User: One residue stands out where this 94-residue minibinder docks on its target, the 3-hydroxyacyl-CoA dehydrogenase NAD binding domain-containing protein from Alphaproteobacteria: a charged arginine set among aromatic and greasy side chains.
Target sequence, possibly one domain of the protein: MTHTAAIIGGGVIGGGWAARFLLNGWNVSLFDPDPQATRKINELLTNARYALPMLYDTALPNEGTLTHVATIAEAVSGSEWIQESVPERLELKHKVFAEIESHAPKDTVIGSSTSGFKPSQLNEGMKTPNRLMVTHPFNPAQYTFLCTIILD
Starting binder sequence: GPLFDFLKSRGVPVPEVDPEGFEKAGFTPKQKRIIFIVMADLIEDVFNYHPDKFSEEDKKEIRKLIREMKNDPDNQLEKFEELTEAIRKAIQNQ

Structure prediction before any mutation:
Amino acid sequence: MTHTAAIIGGGVIGGGWAARFLLNGWNVSLFDPDPQATRKINELLTNARYALPMLYDTALPNEGTLTHVATIAEAVSGSEWIQESVPERLELKHKVFAEIESHAPKDTVIGSSTSGFKPSQLNEGMKTPNRLMVTHPFNPAQYTFLCTIILD
Amino acid sequence: GPLFDFLKSRGVPVPEVDPEGFEKAGFTPKQKRIIFIVMADLIEDVFNYHPDKFSEEDKKEIRKLIREMKNDPDNQLEKFEELTEAIRKAIQNQ
């Protein structure tokens, strides 16, 4: 069965998440209003396609499909995992989580890439706060996404 | 918590989940399966953080535990704990 992830916010961290999901065979829907996001993600994917096979002893699965979408609603409506990587502003993250919660399936998992906020700060105002966790990656620019999972 | 404190010491990043906190979070069975699938997809990255810490036998055992965790939905947390302990021992015993 093919899994689907939504990436909310691009850049090095969000683009790295997208590449890791895609190269592990997940389909990815990416939302980022930055007009440079498509170019930056394509550059990251080009580099990841060279780098990730060299990091594993076994062959990667067939790469998933990347879809660029215009809204958070489009990104999350069919997703099983949602990775939030928007700028480190708490009020912006709250708006993003409210929009996610309004459109995502009720049983999706939400990971935040934040390095500066606790889950209890991020999930303030959510109707289902327990599905949010912090999943901060260690070295996203090097295509290695081992992360700490933080729960409140 | 202990995981976060360990990572702040910055010797070796080892993925951990607080088992009591994880059970108290109230994830549905579907959410738990997805969490462990994502973690399984990422946990091999530990070999790339520490290229000289893992023998081929260590890697074979760790990959076996990863497969067991993905394929046994009733025991994923126990397998993840076994997996992280195997990783920690390999790193600490070098």
How does the binder meet that arginine, Arg20?

Reply: Mainly through its long second helix. Binder Asp45 forms a salt bridge with the target's Arg20, and binder Leu42 packs on Arg20 and Trp17. Farther along that helix, Ile34, Ile35 and Val38 cover greasy target residues, including Trp81 and Met133. At its start, Lys30 pairs with the target's Asp107. On the third helix, Arg63 pairs with the target's Asp57. Each effect on binding discussed here is a computed call, drawn from how a structure prediction model scored the interface; the structures are modelled too, and nothing has been measured. The baseline is the best design so far, and each mutant is compared with it.

User: What does Val46Gln + Pro51Lys do to affinity for the target?

Reply: It is predicted to leave it alone, so the baseline stays. Both positions are on the second helix. Val46 only grazes the target's Leu146; Gln46 packs there and on Phe145, and its side chain hydrogen-bonds to the backbone of Thr144. Pro51 touches nothing, whereas Lys51 forms a salt bridge with the target's Asp57. The gains may be offset by losses elsewhere, such as the backbone hydrogen bond from binder Asp41 to Arg20.

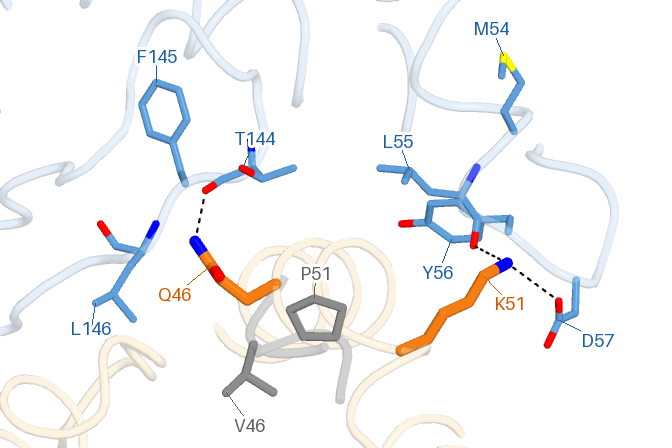
Val46Gln + Pro51Lys, old side chains gray and new ones orange, with target residues Met54, Leu55, Tyr56, Asp57, Thr144, Phe145 and Leu146 in blue. Each close-up shows one of several predicted models, with close polar atoms joined by dashes; some don't hold up in repeat predictions, and the text doesn't count them.

User: Does Gly1Met + Lys59Arg make this a weaker binder of the target?

Reply: Not weaker, just equivalent, by prediction; the baseline stands. Residue 1, at the start of the first strand, has no steady contact before or after. On the third helix, Lys59 sits loosely by the target's Asp57, and Arg59 forms a salt bridge with it. Arg63 already pairs with Asp57, so a second positive partner may add little.

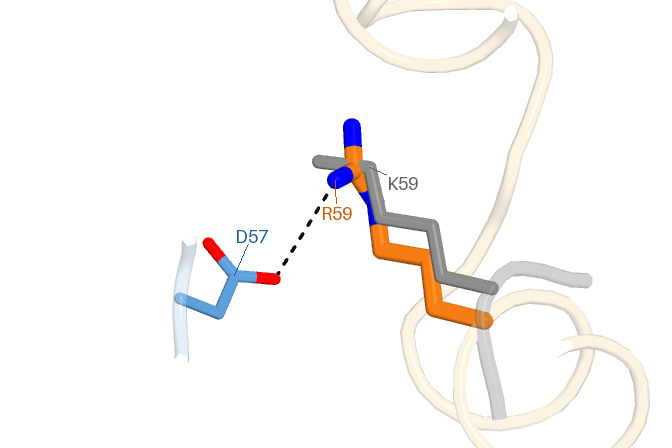
Lys59Arg, with target residue Asp57.

User: Does Phe27Tyr + Leu42Phe weaken or strengthen the binder's grip?

Reply: Neither; the modelled grip is essentially unchanged, and the baseline is kept. Phe27, in the loop before the second helix, packs on the target's Arg131, Met133 and Leu151. Tyr27 gives that up for a side-chain hydrogen bond to the backbone of Asn130. Phe42 still packs on Trp17 and Arg20 and adds Phe21. Both substitutions keep a large, mainly greasy side chain, which probably limits the disturbance.

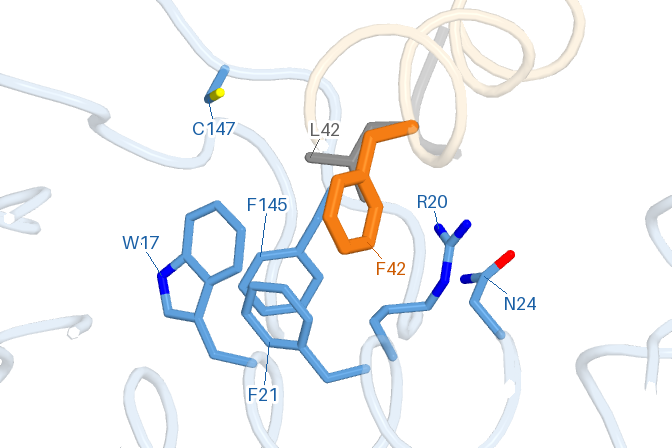
Leu42Phe, with target residues Trp17, Arg20, Phe21, Asn24, Phe145 and Cys147.

User: If Glu16Tyr + Ile37Val were made, would the result be a stronger or weaker binder?

Reply: Neither; it is predicted to be comparable, so the baseline doesn't move. Glu16, on the second strand, hardly meets the target. Tyr16 packs on the target's Thr148, and its backbone pairs with that of Ile149. On the second helix, Val37 loses Ile37's packing on the target's His3, but neighboring Ile34 picks it up. That exchange may explain the even result.

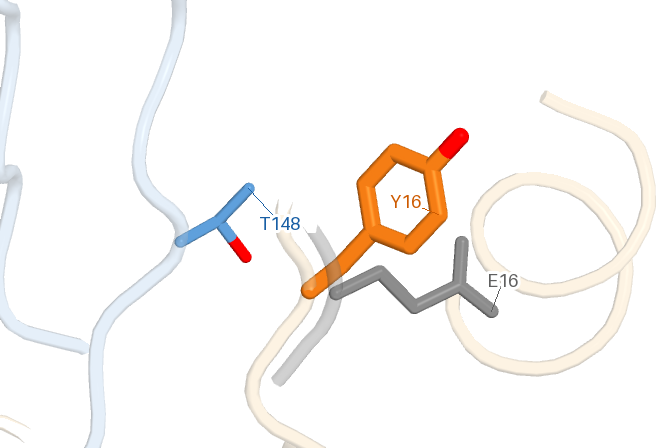
Glu16Tyr, with target residue Thr148.

User: What does Pro13Tyr + Asp41Leu do to affinity?

Reply: It is predicted to reduce it, and the mutant is dropped. On the second strand, Tyr13 keeps Pro13's packing on the target's Phe138 and adds Leu146. On the second helix, Asp41 hydrogen-bonds to the target's Trp26 and packs on Asn24. Leu41 loses that side-chain bond, though it packs on Phe21, Asn24 and Trp26. A greasy side chain may sit poorly beside polar Asn24 and Arg20, but the two substitutions aren't separated.

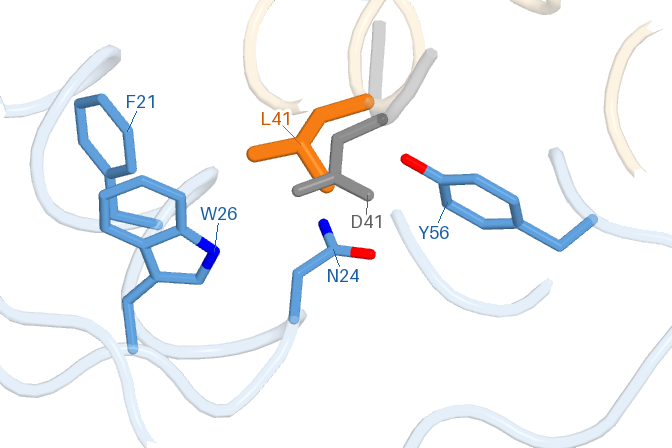
Asp41Leu, with target residues Phe21, Asn24, Trp26 and Tyr56.

User: Is the Phe27Tyr + Asp45Thr mutant a weaker binder?

Reply: Not weaker; the prediction is a tie, and the baseline remains. Tyr27 again hydrogen-bonds to the backbone of the target's Asn130, this time keeping its packing on Met133. Thr45 loses Asp45's salt bridge with Arg20 and its bond to Tyr56. It packs on Leu55 and Tyr56 instead, with a side-chain bond to the backbone of Thr144. The contacts don't explain why losing the salt bridge costs so little.

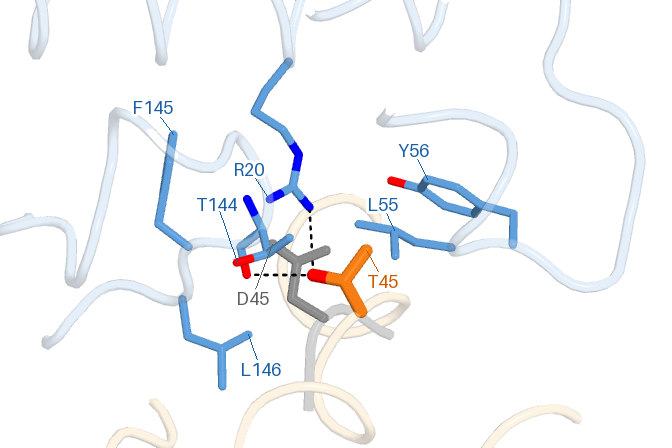
Asp45Thr, with target residues Arg20, Leu55, Tyr56, Thr144, Phe145 and Leu146.

User: Does Gln31Gly + Leu42Ala weaken or strengthen the grip?

Reply: It weakens it, by prediction, so the baseline stays. Near the start of the second helix, Gln31 hydrogen-bonds to the backbone of the target's Asp107 and Thr108 and packs on Val109; Gly31 has no side chain to do so. Ala42 trades Trp17 and Arg20 for Phe145 and Leu146. The binder also shifts, and Lys30 loses its salt bridge with Asp107. Trimming two side chains at once probably leaves the helix less well anchored; which matters more is unknown.

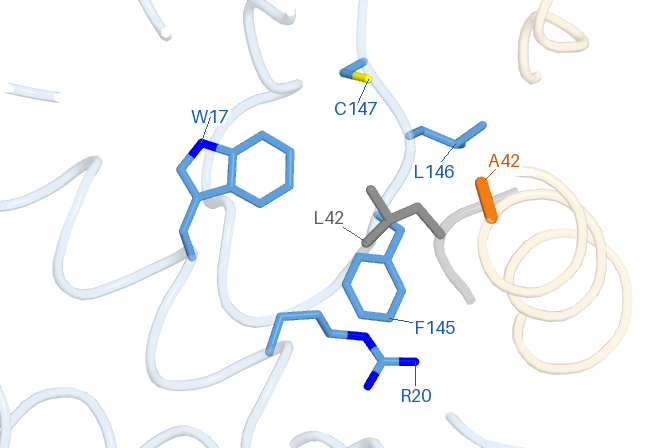
Leu42Ala, with target residues Trp17, Arg20, Phe145, Leu146 and Cys147.

User: Would you call the Leu42Asn + Asn48Gln mutant stronger or weaker?

Reply: Weaker, according to the prediction, and it isn't carried forward. Asn42 gains hydrogen bonds to the target's Arg20 and Asn24 but loses the packing on Trp17. One turn and a half along the helix, Gln48 keeps Asn48's contacts with Leu55. Position 42 is therefore the likelier trouble, perhaps because a polar side chain replaces a greasy one beside Trp17, though the pair doesn't prove it.

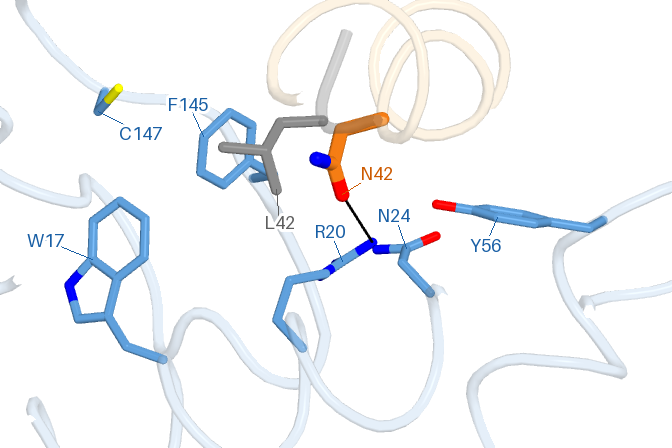
Leu42Asn, with target residues Trp17, Arg20, Asn24, Tyr56, Phe145 and Cys147.

User: What does Leu7Phe + Lys59Phe do to affinity?

Reply: It is expected to leave it alone, and the baseline holds. Residue 7, on the first strand, has no steady target contact before or after. Phe59 loses only Lys59's loose approach to the target's Asp57. The pose does shift, with binder Phe4 taking over from Pro13 on the target's Phe138. Both substitutions lie largely outside the contact surface, so little is probably at stake.

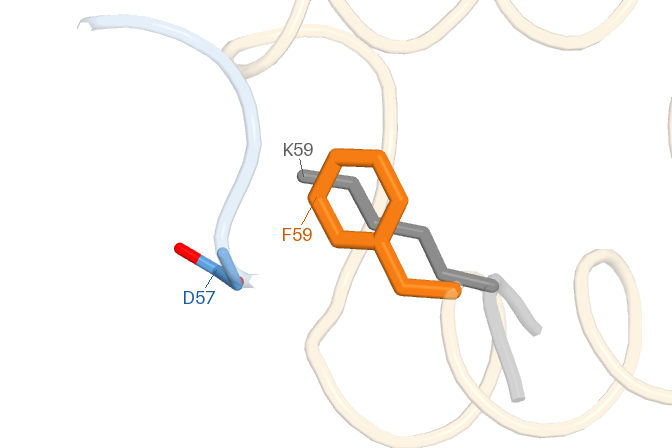
Lys59Phe, with target residue Asp57.

User: Does Lys24Asn + Asp45Glu make this a weaker binder?

Reply: No, just an equivalent one, by prediction; the baseline is unchanged. Binder residue 24, on the first helix, touches nothing either way. Glu45 keeps the salt bridge with the target's Arg20 and a side-chain bond to the backbone of Phe145, while giving up Asp45's bond to Tyr56. Keeping the negative charge opposite Arg20 probably helps it hold level.

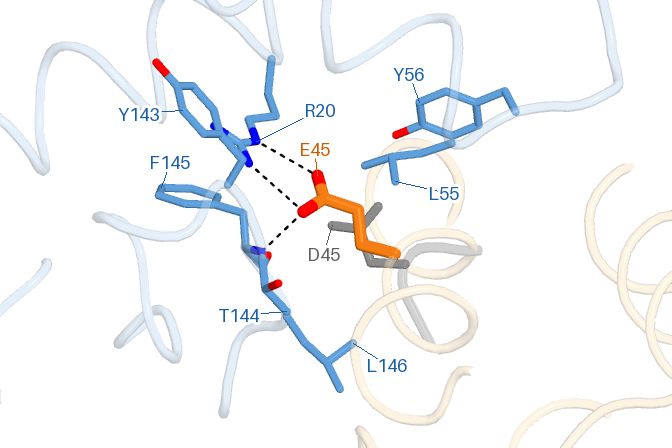
Asp45Glu, with target residues Arg20, Leu55, Tyr56, Tyr143, Thr144, Phe145 and Leu146.

User: Does Pro13Val + Asp41Asn weaken or strengthen the grip?

Reply: Neither, as modelled; the two are level and the baseline stays. Val13 still packs on the target's Phe138. Asn41 still packs on the target's Asn24 but loses Asp41's hydrogen bonds to Trp26 and Arg20. Asparagine is close to aspartate in size and remains polar, which may be why the swap is tolerated.

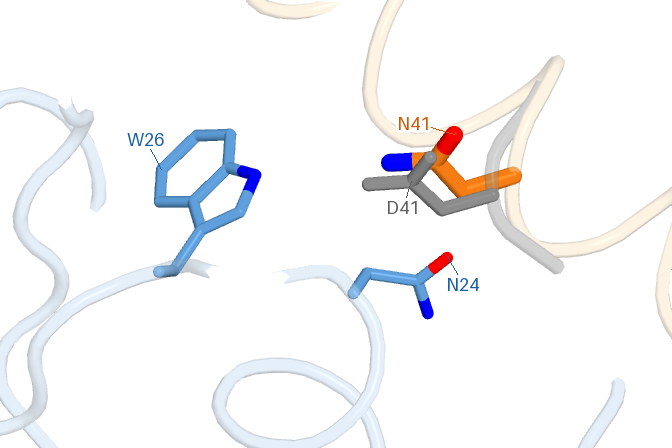
Asp41Asn, with target residues Asn24 and Trp26.

User: If Ala25Met + Asp41Gly were made, would the binder be stronger or weaker?

Reply: Weaker, by prediction, so it is set aside. At the end of the first helix, Met25 keeps Ala25's backbone bond to the target's Asn130 and adds packing on Leu151. Gly41 loses every steady contact Asp41 made. The missing polar side chain may outweigh the gain at 25, but the substitutions were only modelled together.

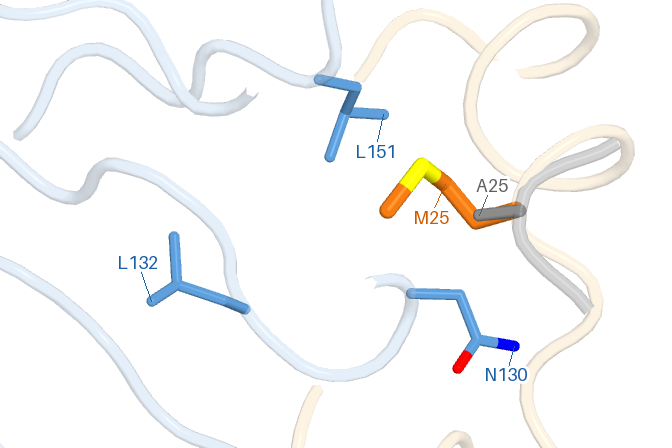
Ala25Met, with target residues Asn130, Leu132 and Leu151.

User: What does Gly1Met + Pro51Lys do to affinity?

Reply: It is predicted to raise it, and this mutant becomes the new baseline. Met1 makes no steady contact. Lys51 forms a salt bridge with the target's Asp57, and its side chain bonds to the backbone of Met54 and Leu55, where Pro51 had nothing. The pose shifts as well, bringing binder Phe6 onto Leu146. A positive charge suits acidic Asp57, but each substitution tied in an earlier pairing, so neither can claim the gain alone.

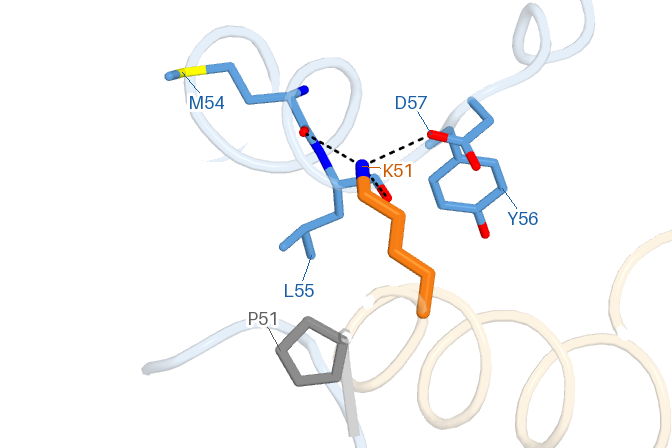
Pro51Lys, with the old binder laid onto the new pose and target residues Met54, Leu55, Tyr56 and Asp57.

User: On that new baseline, does Met39Tyr + Asp45Gln give a weaker binder?

Reply: Yes, a weaker one, by prediction; the baseline stays. On the second helix, Tyr39 packs on the target's Ile149 just as Met39 does. Gln45 hydrogen-bonds to Arg20 and packs on Leu52, but loses Asp45's salt bridge and its bond to Tyr56. Losing the charge looks like a cause, yet Asp45Thr lost it too and tied, so the contacts don't settle the matter.

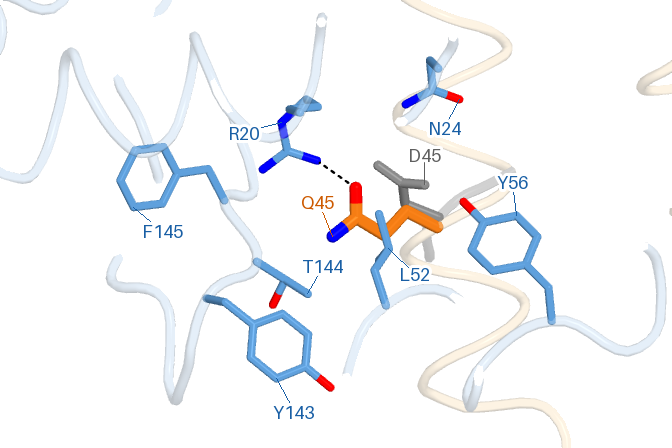
Asp45Gln, with target residues Arg20, Asn24, Leu52, Tyr56, Tyr143, Thr144 and Phe145.

User: Does Asn48Ser + Tyr49Phe weaken or strengthen the grip?

Reply: It weakens it, in the model's estimate, and is not kept. Both residues are on the second helix. Ser48 still packs on the target's Tyr56 but loses Leu55, while Phe49 keeps Tyr49's packing on Leu55 and Thr144. Elsewhere, Phe6 comes off Leu146 and Ile34 comes off Trp26. The smaller serine may cover the target less well, though the pair leaves this open.

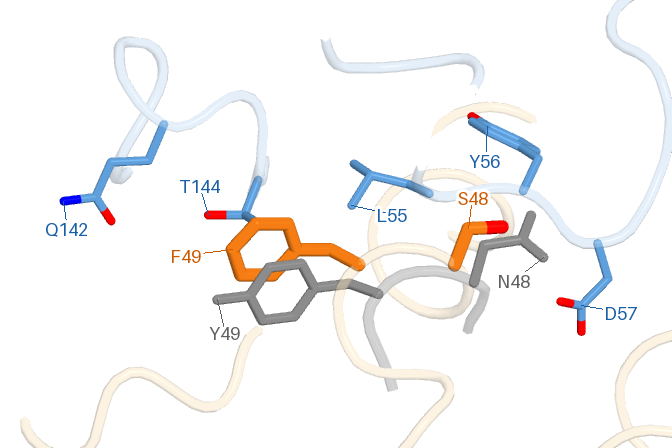
Asn48Ser + Tyr49Phe, with target residues Leu55, Tyr56, Asp57, Gln142 and Thr144.

User: Would Leu42Val + Lys51Phe be stronger or weaker?

Reply: Far weaker, by prediction, so the baseline stays. In this pose Leu42 only brushes Trp17, Phe145 and Cys147, and Val42 only brushes Arg20. Phe51 loses everything Lys51 held: the salt bridge with the target's Asp57 and the bonds to the backbone of Met54 and Leu55. Lys59 loses its own salt bridge with Asp57 too. Phenylalanine has no charge to offer Asp57, a likely part of the large drop.

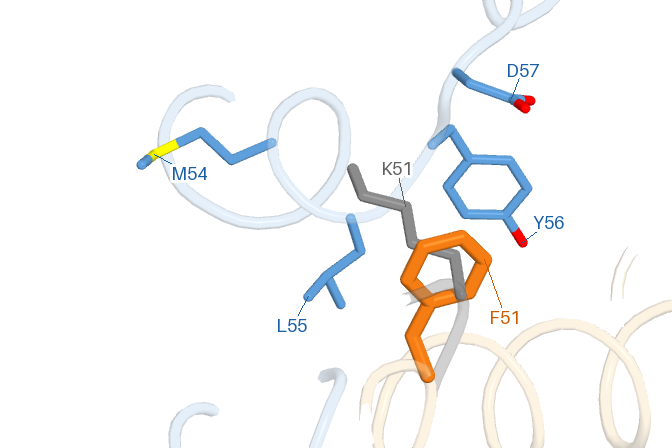
Lys51Phe, with target residues Met54, Leu55, Tyr56 and Asp57.

User: What does Phe6Trp + Arg63Asn do to affinity?

Reply: It is predicted to reduce it, and the baseline is retained. On the first strand, Trp6 loses Phe6's packing on the target's Leu146. On the third helix, Asn63 loses Arg63's salt bridge with Asp57, and Lys59 loses its own. Neutral asparagine can't replace that charge pairing, which may account for some of the loss; the share due to Trp6 is unknown.

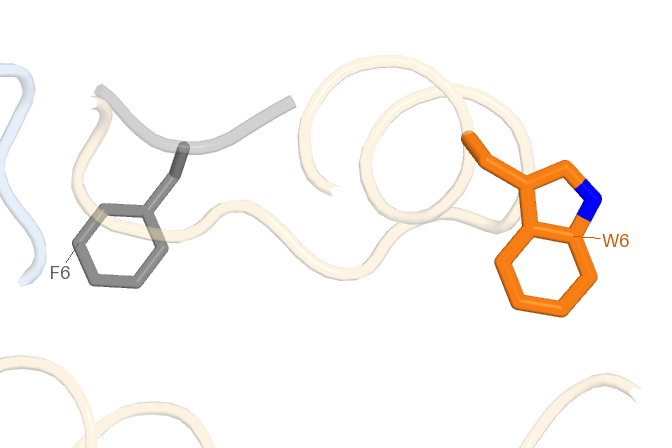
Phe6Trp, with the old binder laid onto the new pose; no target residue is close enough to be drawn.

User: Does Pro2Lys + Asp45Glu make a weaker binder?

Reply: Not weaker; stronger, by prediction, and it becomes the baseline. On the first strand, Lys2 packs on the target's Thr148 as Pro2 did, while neighboring Met1 gains backbone pairing with Leu151. Glu45 keeps the salt bridge with Arg20, adds packing on Leu52 and bonds to the backbone of Phe145, at the cost of Tyr56. The longer acid may simply reach more of the site, but Asp45Glu tied in its earlier pairing, so the credit stays shared.

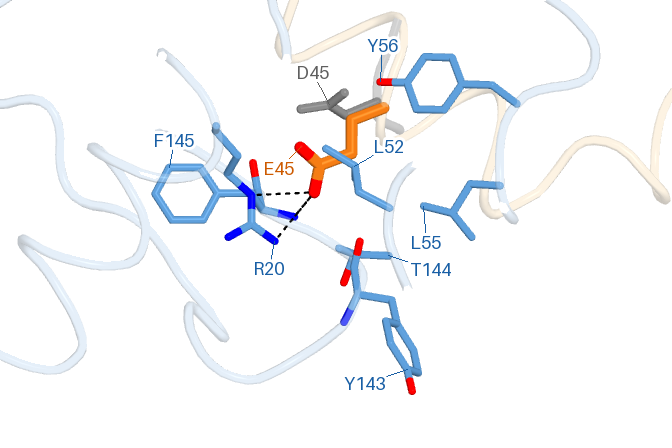
Asp45Glu, with target residues Arg20, Leu52, Leu55, Tyr56, Tyr143, Thr144 and Phe145.

User: Which design is best overall?

Reply: This last one, predicted to bind far more strongly than the start. It carries Gly1Met, Pro2Lys, Asp45Glu and Pro51Lys.
Final binder sequence: MKLFDFLKSRGVPVPEVDPEGFEKAGFTPKQKRIIFIVMADLIEEVFNYHKDKFSEEDKKEIRKLIREMKNDPDNQLEKFEELTEAIRKAIQNQ

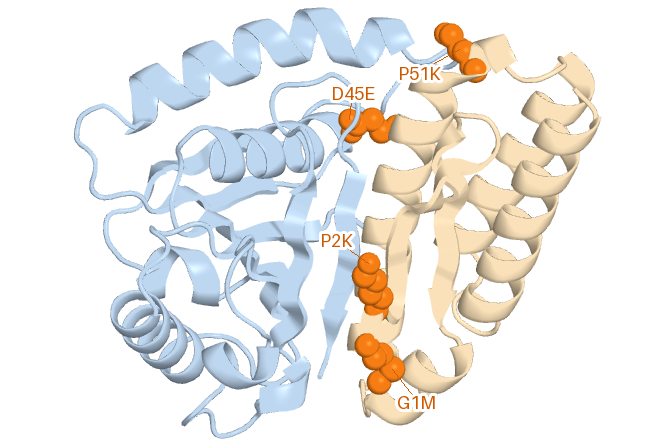
The whole final complex, target pale blue and binder pale orange, with the side chains that differ from the start as orange spheres.

User: So what does this target want from a binder?

Reply: The predictions favor a second helix that is greasy in the middle and charged where the target is. Ile34, Ile35 and Val38 cover Trp26, Trp81, Val109 and Met133; they were never substituted, so their importance is inferred from contacts alone. Position 42 seems to want a sizable greasy side chain: phenylalanine is tolerated, while alanine, asparagine and valine all appear in weaker pairs.

Opposite Arg20, an acid at 45 is the safest choice, with glutamate in the best design, though threonine once tied. Position 41 seems to prefer a polar side chain: asparagine holds level, while leucine and glycine appear in weaker mutants. Around Asp57, positive charge at 51 and 63 is favored, and phenylalanine at 51 is best avoided. Gln31 is worth keeping for its bonds near Asp107, as is Phe6 for its packing on Leu146. Since every substitution was modelled in a pair, these are leanings for each position, not proofs.